# Editing an antibody against an Exiguobacterium DUF4275 protein

The starting design is an antibody Fv set against a DUF4275 family protein from an unclassified Exiguobacterium. All structures and effects of edits are inferred from computational predictions, not measured.

Target sequence: MEQLIRQLTFKRVGVTLVESGGRLLRERWRNTFLDEGRQVRPFLWEQLLESDVKGTKADDAFNRAKTWKCYLFFESSTDIAILDFSQSKLVKRSDFVVWESEYADLYIVDEHMTWTYVVPHEQEYGPYFIKRIKGEPK

Starting design: VH: QVQLQQSGGGLVQPGGSMKIFCAASGFTFKFADMDWVRQSPEKGLEWVAEIQNKIKDYETYYAESVKGRFTITRDDSKSRMSLQMNSLRAEDTGIYYCSGDVGDVVYWGQGTTVTVSS VL: DIQLTQTPLSLPVSLGDQASISCRSSQSFLIIILIKFLHWYLQKPGQSPKLLIYKASNRASGVPDRFSGSGSGTDFTLKISSVEAEDLGVYFCSQHLGPITFGGGTKLEIK

Predicted starting complex, target first:
């Protein structure tokens, strides 16, 4: 977590740690971005709806979509953070790579659950960017 | 035993160029973030630049006062960091320290004096 | 950038006195993490800075237990319980959360 926060601070991302609330945030995210037919898979990032926005295209889409209030949560940790990108530099996948296994799979979502940026711990996968249109079926 | 051995430095005219070096031993250099910090009587300790480790894709950051004039580089195979300083100004005069951070411990070199004067 | 303000700038003491040095961050932000990136150094004449305290309260290897650090949020303190001659010099706080910044220094000197 410390290495991640340090990197984001270099990128001028505001970071506010929150000790609780991750369960409710995770359930809202799951209901918005997961494919029900994939829920047998072990990691949330493996259960995502289909997206062709991957890799550097996902970084580019995220840089266009990021706002002053986004949520960060993790696969294996109950920690959450609030991220402010309003004054940030451009970011890329390597800005979100950490040593600690409990923070290695991470998920960023806007305040309104309209998009998500997803960084798996396995380097050959992702990052992914998924956008949801309000009212549109999964 | 950890050592950060610095070399280079000396006298240079305004507008000139200089390169200074930092050689590391006693820790795993490729996992450290490496910094240059300078010290002058007028400004005290002042951060100059950082080059990050391989996990952070070797990204570089500069103080606003040196951006565009200074270039930090590293060679992990040689455990060496360098600072190329171009378009030097009198206010760049000071003692330049290399510094390495491996998490809980921060190490400093012995310092290298850079004097920018006519 | 996070600015650090040290007080006092000069701290005259007698040997055996208790000493206290303050470091305050210019940012009134809600990031509780600054404590994990705040460090203290001692610089003796003609030497490079030497790490005393890391992550606000942890003594570096070889540092005597008369040195202690504390603080949270934006306010941090270095204390020396009984000043010895070898403790004289200039003390700096630093933060490493992003671009590194330093306090202006506190000179610990004999009255």
């Amino acid at each position: 977590m410390e290495q991640l926060i340090r990197q984001l601070t270099f990128k001028r991302v505001g970071v506010t740690l929150v000790e609780s609330g991750g369960r409710l945030l995770r359930e809202r995210w799951r209901n918005t971005f997961l494919d029900e037919g994939r829920q047998v898979r072990p990691f949330l990032w493996e259960q995502l709806l289909e997206s062709d926005v991957k890799g550097t295209k996902a970084d580019d889409a995220f840089n266009r979509a990021k706002t002053w209030k986004c949520y960060l949560f993790f696969e294996s940790s109950t920690d959450i953070a609030i991220l402010d990108f309003s004054q940030s530099k451009l970011v890329k996948r390597s800005d979100f790579v950490v040593w600690e296994s409990e923070y290695a799979d991470l998920y960023i979502v806007d305040e309104h659950m309209t998009w998500t940026y997803v960084v798996p711990h396995e380097q050959e996968y992702g990052p992914y960017f998924i956008k949801r249109i309000k009212g549109e079926p999964k | 035993q950890v050592q950060l051995q610095q070399s280079g430095g000396g006298l240079v005219q305004p507008g000139g160029s200089m390169k200074i070096f930092c050689a590391a031993s006693g820790f795993t250099f490729k996992f450290a973030d490496m910094d240059w910090v300078r010290q002058s009587p007028e400004k005290g300790l002042e951060w100059v630049a950082e080059i990050q480790n391989k996990i952070k894709d070797y990204e570089t950051y500069y103080a606003e006062s040196v951006k565009g004039r200074f270039t930090i580089t590293r060679d992990d195979s040689k455990s060496r960091m360098s600072l190329q300083m171009n378009s030097l100004r009198a206010e760049d005069t000071g003692i330049y320290y290399c510094s390495g951070d491996v998490g809980d411990v921060v190490y400093w070199g012995q310092g290298t004096t850079v004097t920018v004067s006519s | 950038d996070i600015q650090l303000t040290q007080t006092p700038l000069s701290l005259p003491v007698s040997l055996g006195d208790q000493a206290s040095i303050s470091c305050r961050s210019s940012q009134s932000f809600l990031i509780i993490i600054l404590i994990k990136f705040l460090h203290w150094y001692l610089q003796k004449p003609g030497q490079s800075p030497k790490l005393l305290i890391y992550k606000a309260s942890n003594r570096a290897s070889g540092v005597p237990d008369r040195f202690s650090g504390s603080g949270s949020g934006t306010d941090f303190t270095l204390k020396i319980s009984s000043v010895e001659a070898e403790d004289l010099g200039v003390y700096f706080c630093s933060q490493h959360l992003g671009p590194i910044t330093f306090g202006g220094g506190t000179k610990l000197e004999i009255k």

Binder residues are marked HC (heavy chain) or LC (light chain), and unmarked residues belong to the target. Numbering is sequential along each chain.

The antibody sits mainly on a helix near the target's N-terminus. There, Arg6 forms salt bridges with HC Asp33 and HC Glu50, Phe10 rests against both chains, and Glu2 pairs with LC Lys55. Beyond the helix, the heavy chain reaches Trp99 in a loop, and the light chain reaches Leu17 on a strand.

## LC His96Asn

LC His96, in CDR-L3, meets Arg6 through a backbone hydrogen bond. What happens when it becomes asparagine?

Affinity is expected to stay about the same, so the starting design remains the parent sequence. The bond persists and LC Gly98 adds another to Arg6, suggesting that this contact does not need the histidine ring.

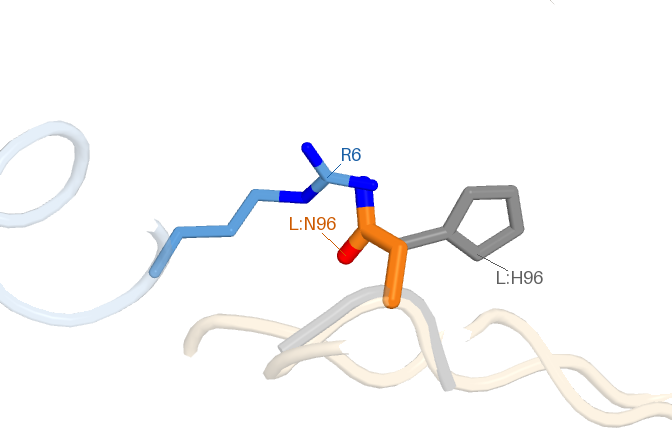
LC His96Asn beside target Arg6, with the old side chain gray, the new one orange and the target blue. Each close-up shows one of several predicted models, with close polar atoms joined by dashes; some don't hold up in repeat predictions, and the text doesn't count them.

## HC Phe31Lys, HC Val105Ile and LC Ile32Thr

HC Phe31 in CDR-H1 lies against Trp99, while HC Val105 in CDR-H3 and LC Ile32 in CDR-L1 make no lasting target contact. How do lysine, isoleucine and threonine, respectively, fare?

Together they are expected to enhance affinity, and all three enter the parent sequence. HC Lys31 still meets Trp99, and HC Ile105 stays out of contact. LC Thr32 now touches Thr16 and Leu17 and hydrogen-bonds to the Leu17 backbone, while HC Ile55 gains Val98 and LC Lys36 gains Leu17. A small polar residue plausibly suits the strand's backbone, but no single edit can take the credit.

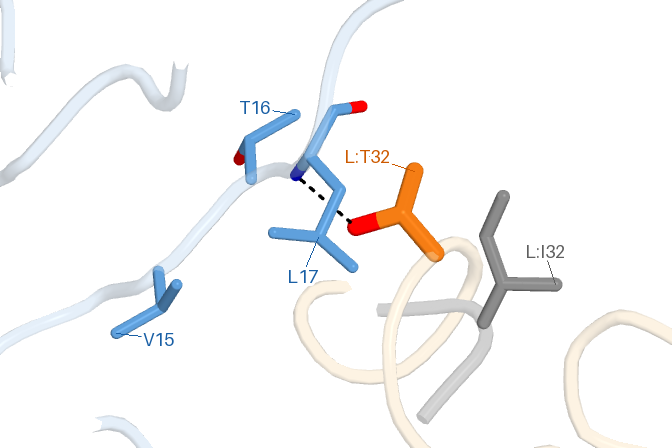
LC Ile32Thr with target Val15, Thr16 and Leu17.

## HC Lys56His

In CDR-H2, HC Lys56 leans on Gln7 and holds its positive charge near that of Arg6. What does histidine do here?

Predicted affinity hardly moves, and the edit is dropped. The mostly neutral ring touches Gln3, Gln7 and Asp95 and hydrogen-bonds to the Val97 backbone. Hydrogen bonds also appear from HC Asn53 to Trp99 and from HC Lys31 to Gln3. The contacts do not explain why these additions bring no gain.

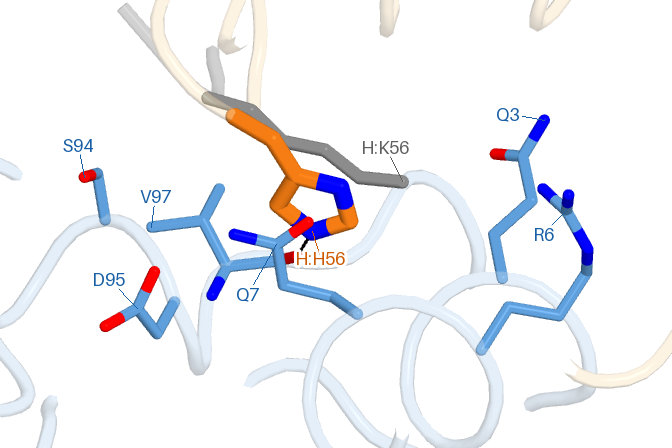
HC Lys56His among target Gln3, Arg6, Gln7, Asp95 and Val97.

## LC Ile35Pro

LC Ile35, in CDR-L1, has no consistent partner on the target. Does a proline there matter?

It is expected to reduce affinity, so the parent sequence stands. The proline makes no steady contact either, and although LC Leu97 picks up Ile5, LC Thr32 loses its hold on Thr16 and Leu17. Proline restricts the backbone and probably reshapes the loop.

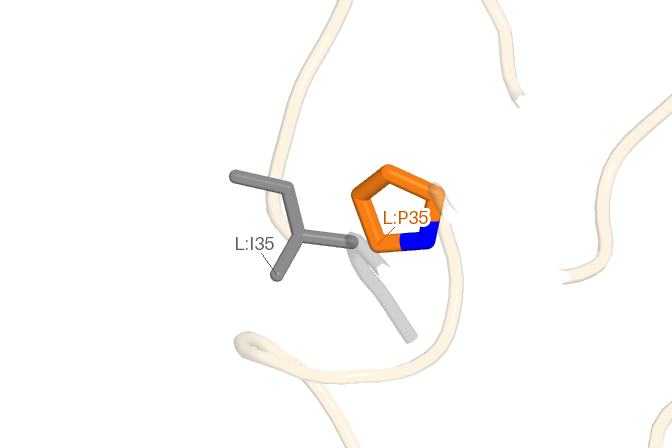
Close-up of LC Ile35Pro, with no target residue near enough to draw.

## HC Ile55Leu and LC Phe29Asp

HC Ile55 in CDR-H2 covers Val97, Val98 and Trp99, while LC Phe29 in CDR-L1 only grazes Val15. What follows from leucine at the first and aspartate at the second?

This candidate is expected to leave affinity essentially unchanged and is not kept. HC Leu55 covers the same hydrophobic patch, and LC Asp29 has no stable contact. The simplest reading is that leucine can stand in for isoleucine and the phenylalanine contributes little.

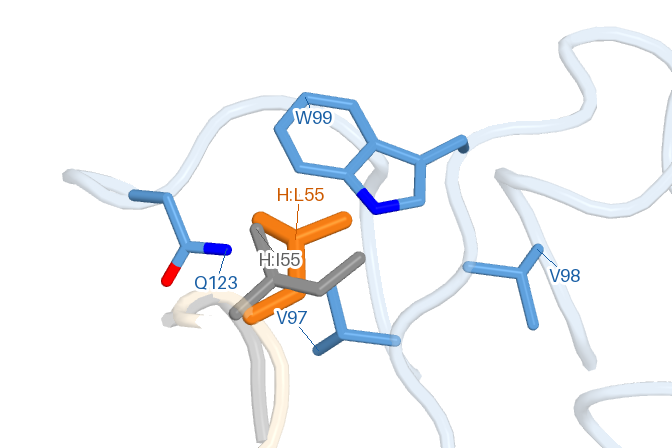
HC Ile55Leu with target Val97, Val98, Trp99 and Gln123.

## HC Lys56Asn

HC Lys56 still rests on Gln7, close to Arg6. How does asparagine compare?

The edit is expected to enhance affinity and is carried forward. HC Asn56 keeps the Gln7 contact without the charge, and HC Asn53 hydrogen-bonds to Trp99, though HC Gln52 loses its bond to Gln7 and LC Thr32 leaves Thr16. Histidine also relieves the repulsion and brings the Trp99 bond, so those changes alone seem insufficient. The compact amide may simply fit better beside the helix.

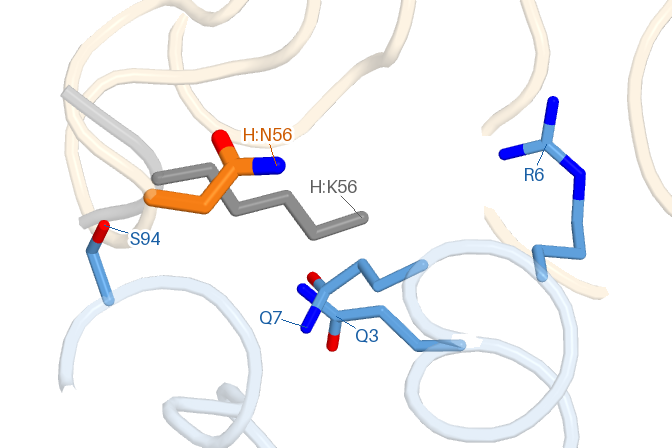
HC Lys56Asn near target Gln3, Arg6, Gln7 and Ser94.

## HC Lys30Tyr, HC Gln52Asn and LC Ile33Phe

HC Lys30 in CDR-H1 brushes Trp99, HC Gln52 in CDR-H2 skims Gln7 and Phe10, and LC Ile33 in CDR-L1 nestles among Ile5, Val15 and Leu17. What comes of tyrosine, asparagine and phenylalanine in their places?

The combination is expected to reduce affinity and is set aside. HC Tyr30 settles on Trp99, HC Asn52 falls out of contact, and LC Phe33 keeps the isoleucine's partners. However, LC Thr32 releases Leu17, and Glu2 loses a salt bridge with LC Lys36 while nearing the like-charged HC Asp104. The bulkier phenylalanine may displace CDR-L1, though its effect is not isolated.

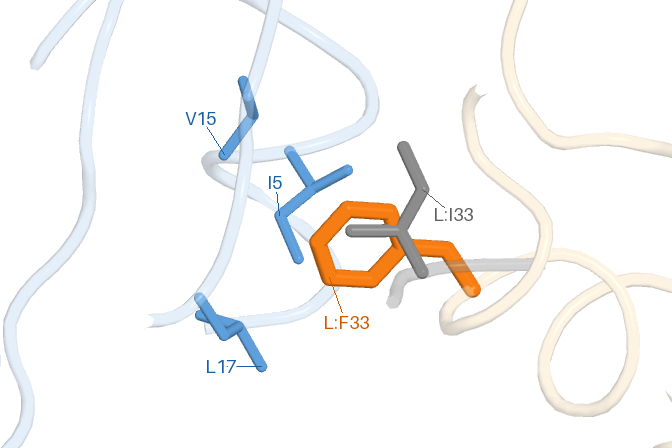
LC Ile33Phe with target Ile5, Val15 and Leu17.

## HC Lys31Phe and HC Ile55Pro

HC Lys31 and HC Ile55 both touch Trp99, and the isoleucine also spans Val97 and Val98. What if the first returns to phenylalanine and the second becomes proline?

These edits are expected to reduce affinity sharply, and neither is kept. Both residues still meet Trp99, but HC Pro55 misses the valines. The links from HC Asn53 to Trp99 and LC Thr32 to Leu17 vanish, and new polar contacts with Gln7 and Lys92 apparently cannot compensate. This candidate alone cannot show which edit is responsible.

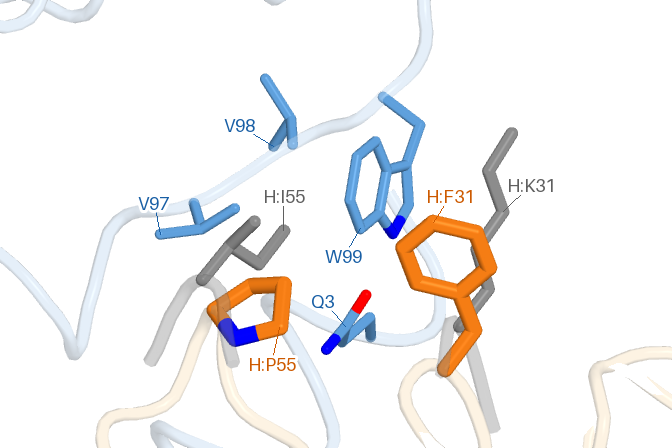
HC Lys31Phe and HC Ile55Pro with target Gln3, Val97, Val98 and Trp99.

## HC Ile55Pro

With HC Lys31 left in place, what does proline do instead of HC Ile55 on the patch from Val97 to Trp99?

Even alone, it is expected to reduce affinity greatly, so isoleucine stays. Proline reaches Val97 and Trp99 but not Val98, and HC Asn53 again loses its bond to Trp99, although HC Asp57 pairs with Lys92. Since leucine appears tolerated, the position probably needs a sizeable aliphatic side chain without proline's backbone constraint.

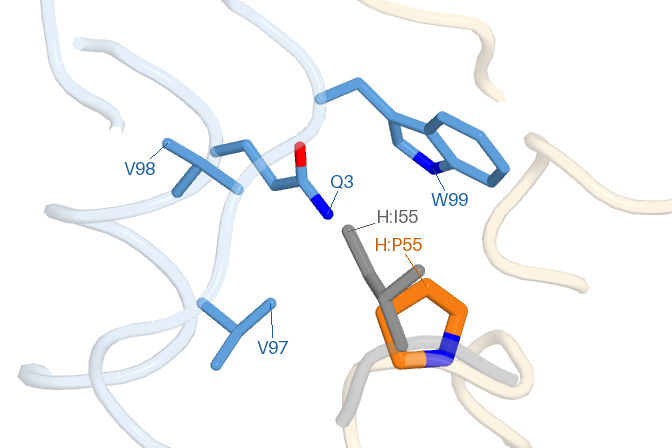
HC Ile55Pro beside target Gln3, Val97, Val98 and Trp99.

## LC Phe29Ser and LC Leu97Gly

LC Phe29 lightly touches Val15, and LC Leu97 in CDR-L3 rests on Thr9. What is the effect of shrinking them to serine and glycine?

The pair is expected to enhance affinity, and this candidate becomes the parent sequence. LC Ser29 remains at the margin of Val15, while LC Gly97 trades side-chain packing for a backbone hydrogen bond to Thr9. Glycine may let the loop approach the helix more closely, though the serine could also contribute.

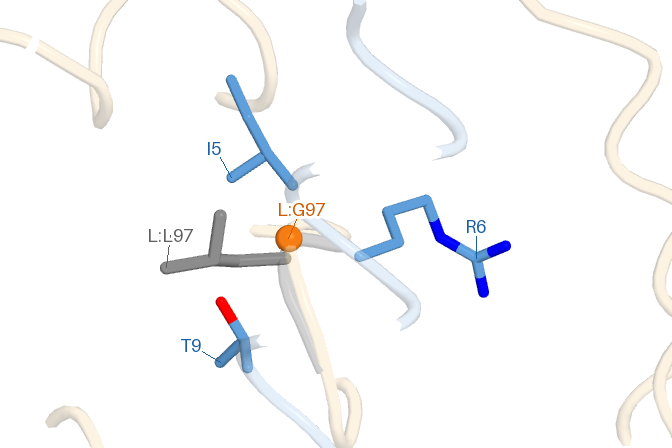
LC Leu97Gly with target Ile5, Arg6 and Thr9.

## LC Lys55Asn

LC Lys55, in CDR-L2, lies against Glu2 and forms a salt bridge with it. How does asparagine fare here?

This edit is expected to reduce affinity and is dropped. The shorter, neutral side chain scarcely reaches Glu2, which now sits near HC Asp104, and HC Asn53 loses its packing against Trp99. The lysine probably both anchors Glu2 and offsets nearby negative charge.

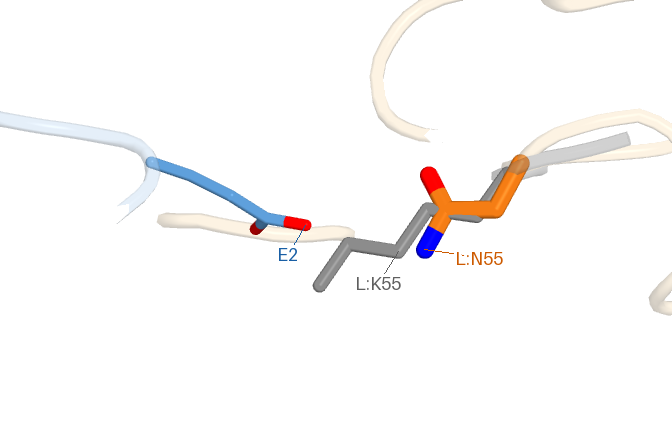
LC Lys55Asn next to target Glu2.

## HC Asp57Arg and LC Phe37Tyr

HC Asp57 in CDR-H2 has glancing contact with Lys92 and Ser94, while LC Phe37 in CDR-L1 presses on Glu2, Ile5 and Arg6. What do arginine and tyrosine bring?

They are expected to reduce affinity severely, and the parent sequence is retained. No reliable binding arrangement is predicted, so new contacts cannot be read. Arginine might repel Lys92, or the tyrosine hydroxyl might crowd the helix, but both ideas are conjecture.

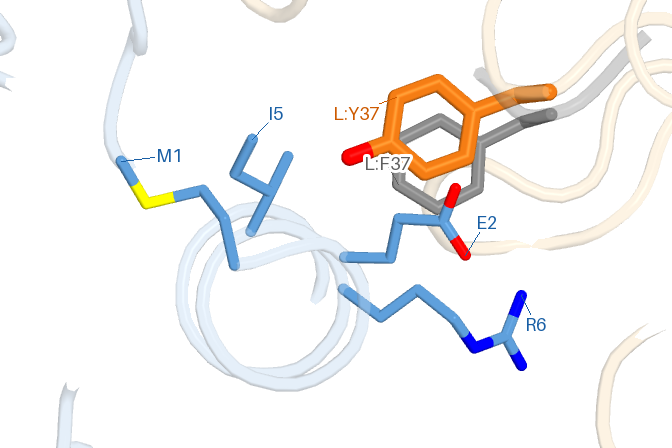
LC Phe37Tyr with target Met1, Glu2, Ile5 and Arg6.

## HC Lys31Leu

HC Lys31 lies against Trp99. What changes with leucine?

The swap is expected to reduce affinity substantially, so lysine remains. Leucine only grazes Trp99, HC Asn53 loses that residue too, and the hydrogen bond from LC Thr32 moves from the Leu17 backbone to that of Val15. New contacts with Gln7 and Thr9 seem not to compensate. Lysine and phenylalanine both reach the tryptophan, suggesting that reach matters more than hydrophobicity alone.

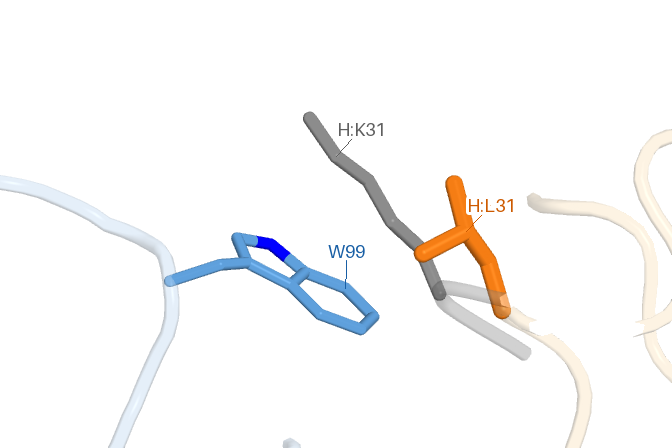
HC Lys31Leu beside target Trp99.

## HC Glu50Lys

HC Glu50, in CDR-H2, forms a salt bridge with Arg6 and touches Phe10. What does reversing its charge do?

Lysine is expected to reduce affinity and is not adopted. The Phe10 contact survives, but Arg6 loses its salt bridges to both this position and HC Asp33. The HC Asn53 bond to Trp99 and HC Asn56 contact with Gln7 also go. A positive charge likely disrupts the acidic cluster that holds the arginine.

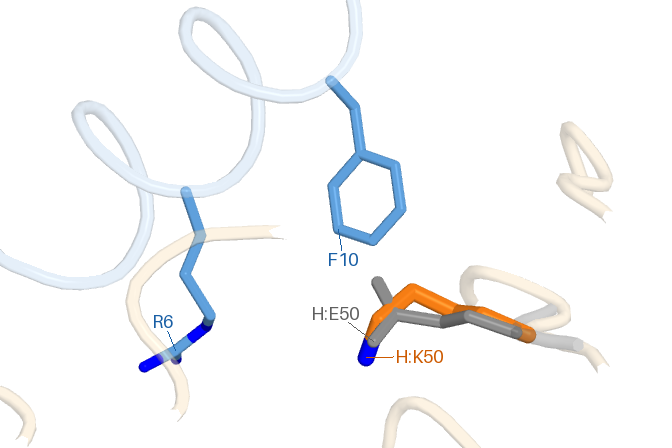
HC Glu50Lys with target Arg6 and Phe10.

## The design with HC Phe31Lys, Lys56Asn and Val105Ile, and LC Phe29Ser, Ile32Thr and Leu97Gly

The best design carries these six edits, which together are expected to enhance affinity greatly over the start, and its interface is predicted with confidence.

Final design: VH: QVQLQQSGGGLVQPGGSMKIFCAASGFTFKKADMDWVRQSPEKGLEWVAEIQNKINDYETYYAESVKGRFTITRDDSKSRMSLQMNSLRAEDTGIYYCSGDVGDIVYWGQGTTVTVSS VL: DIQLTQTPLSLPVSLGDQASISCRSSQSSLITILIKFLHWYLQKPGQSPKLLIYKASNRASGVPDRFSGSGSGTDFTLKISSVEAEDLGVYFCSQHGGPITFGGGTKLEIK

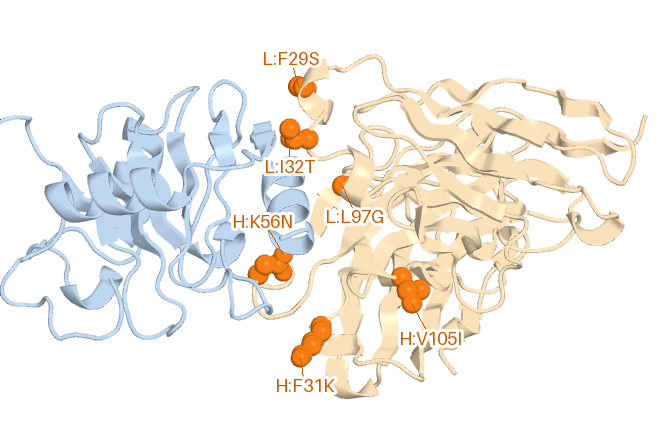
The final complex, with the target pale blue, the binder pale orange and side chains that differ from the start as orange spheres.

Along the target's helix, the predictions favor complementary charges: HC Asp33, HC Glu50 and HC Asp101 around Arg6, LC Lys36 and LC Lys55 at Glu2, and HC Glu59 at Lys11. The rings of HC Trp47, HC Tyr61 and LC Pro99 surround Phe10, and LC Phe37 covers Ile5. Small residues appear to suit the close approaches, with HC Asn56 hydrogen-bonding to Gln7 and LC Gly97 to Thr9.

Around Trp99, they favor the long HC Lys31, the polar HC Asn53 and an aliphatic side chain like that of HC Ile55. At Leu17, they favor the hydrogen-bonding LC Thr32 beside the hydrophobic LC Ile33. They argue against proline in place of HC Ile55 or LC Ile35, leucine in place of HC Lys31, the pairing of HC Arg57 with LC Tyr37, and removing or reversing the charges that face Glu2 and Arg6.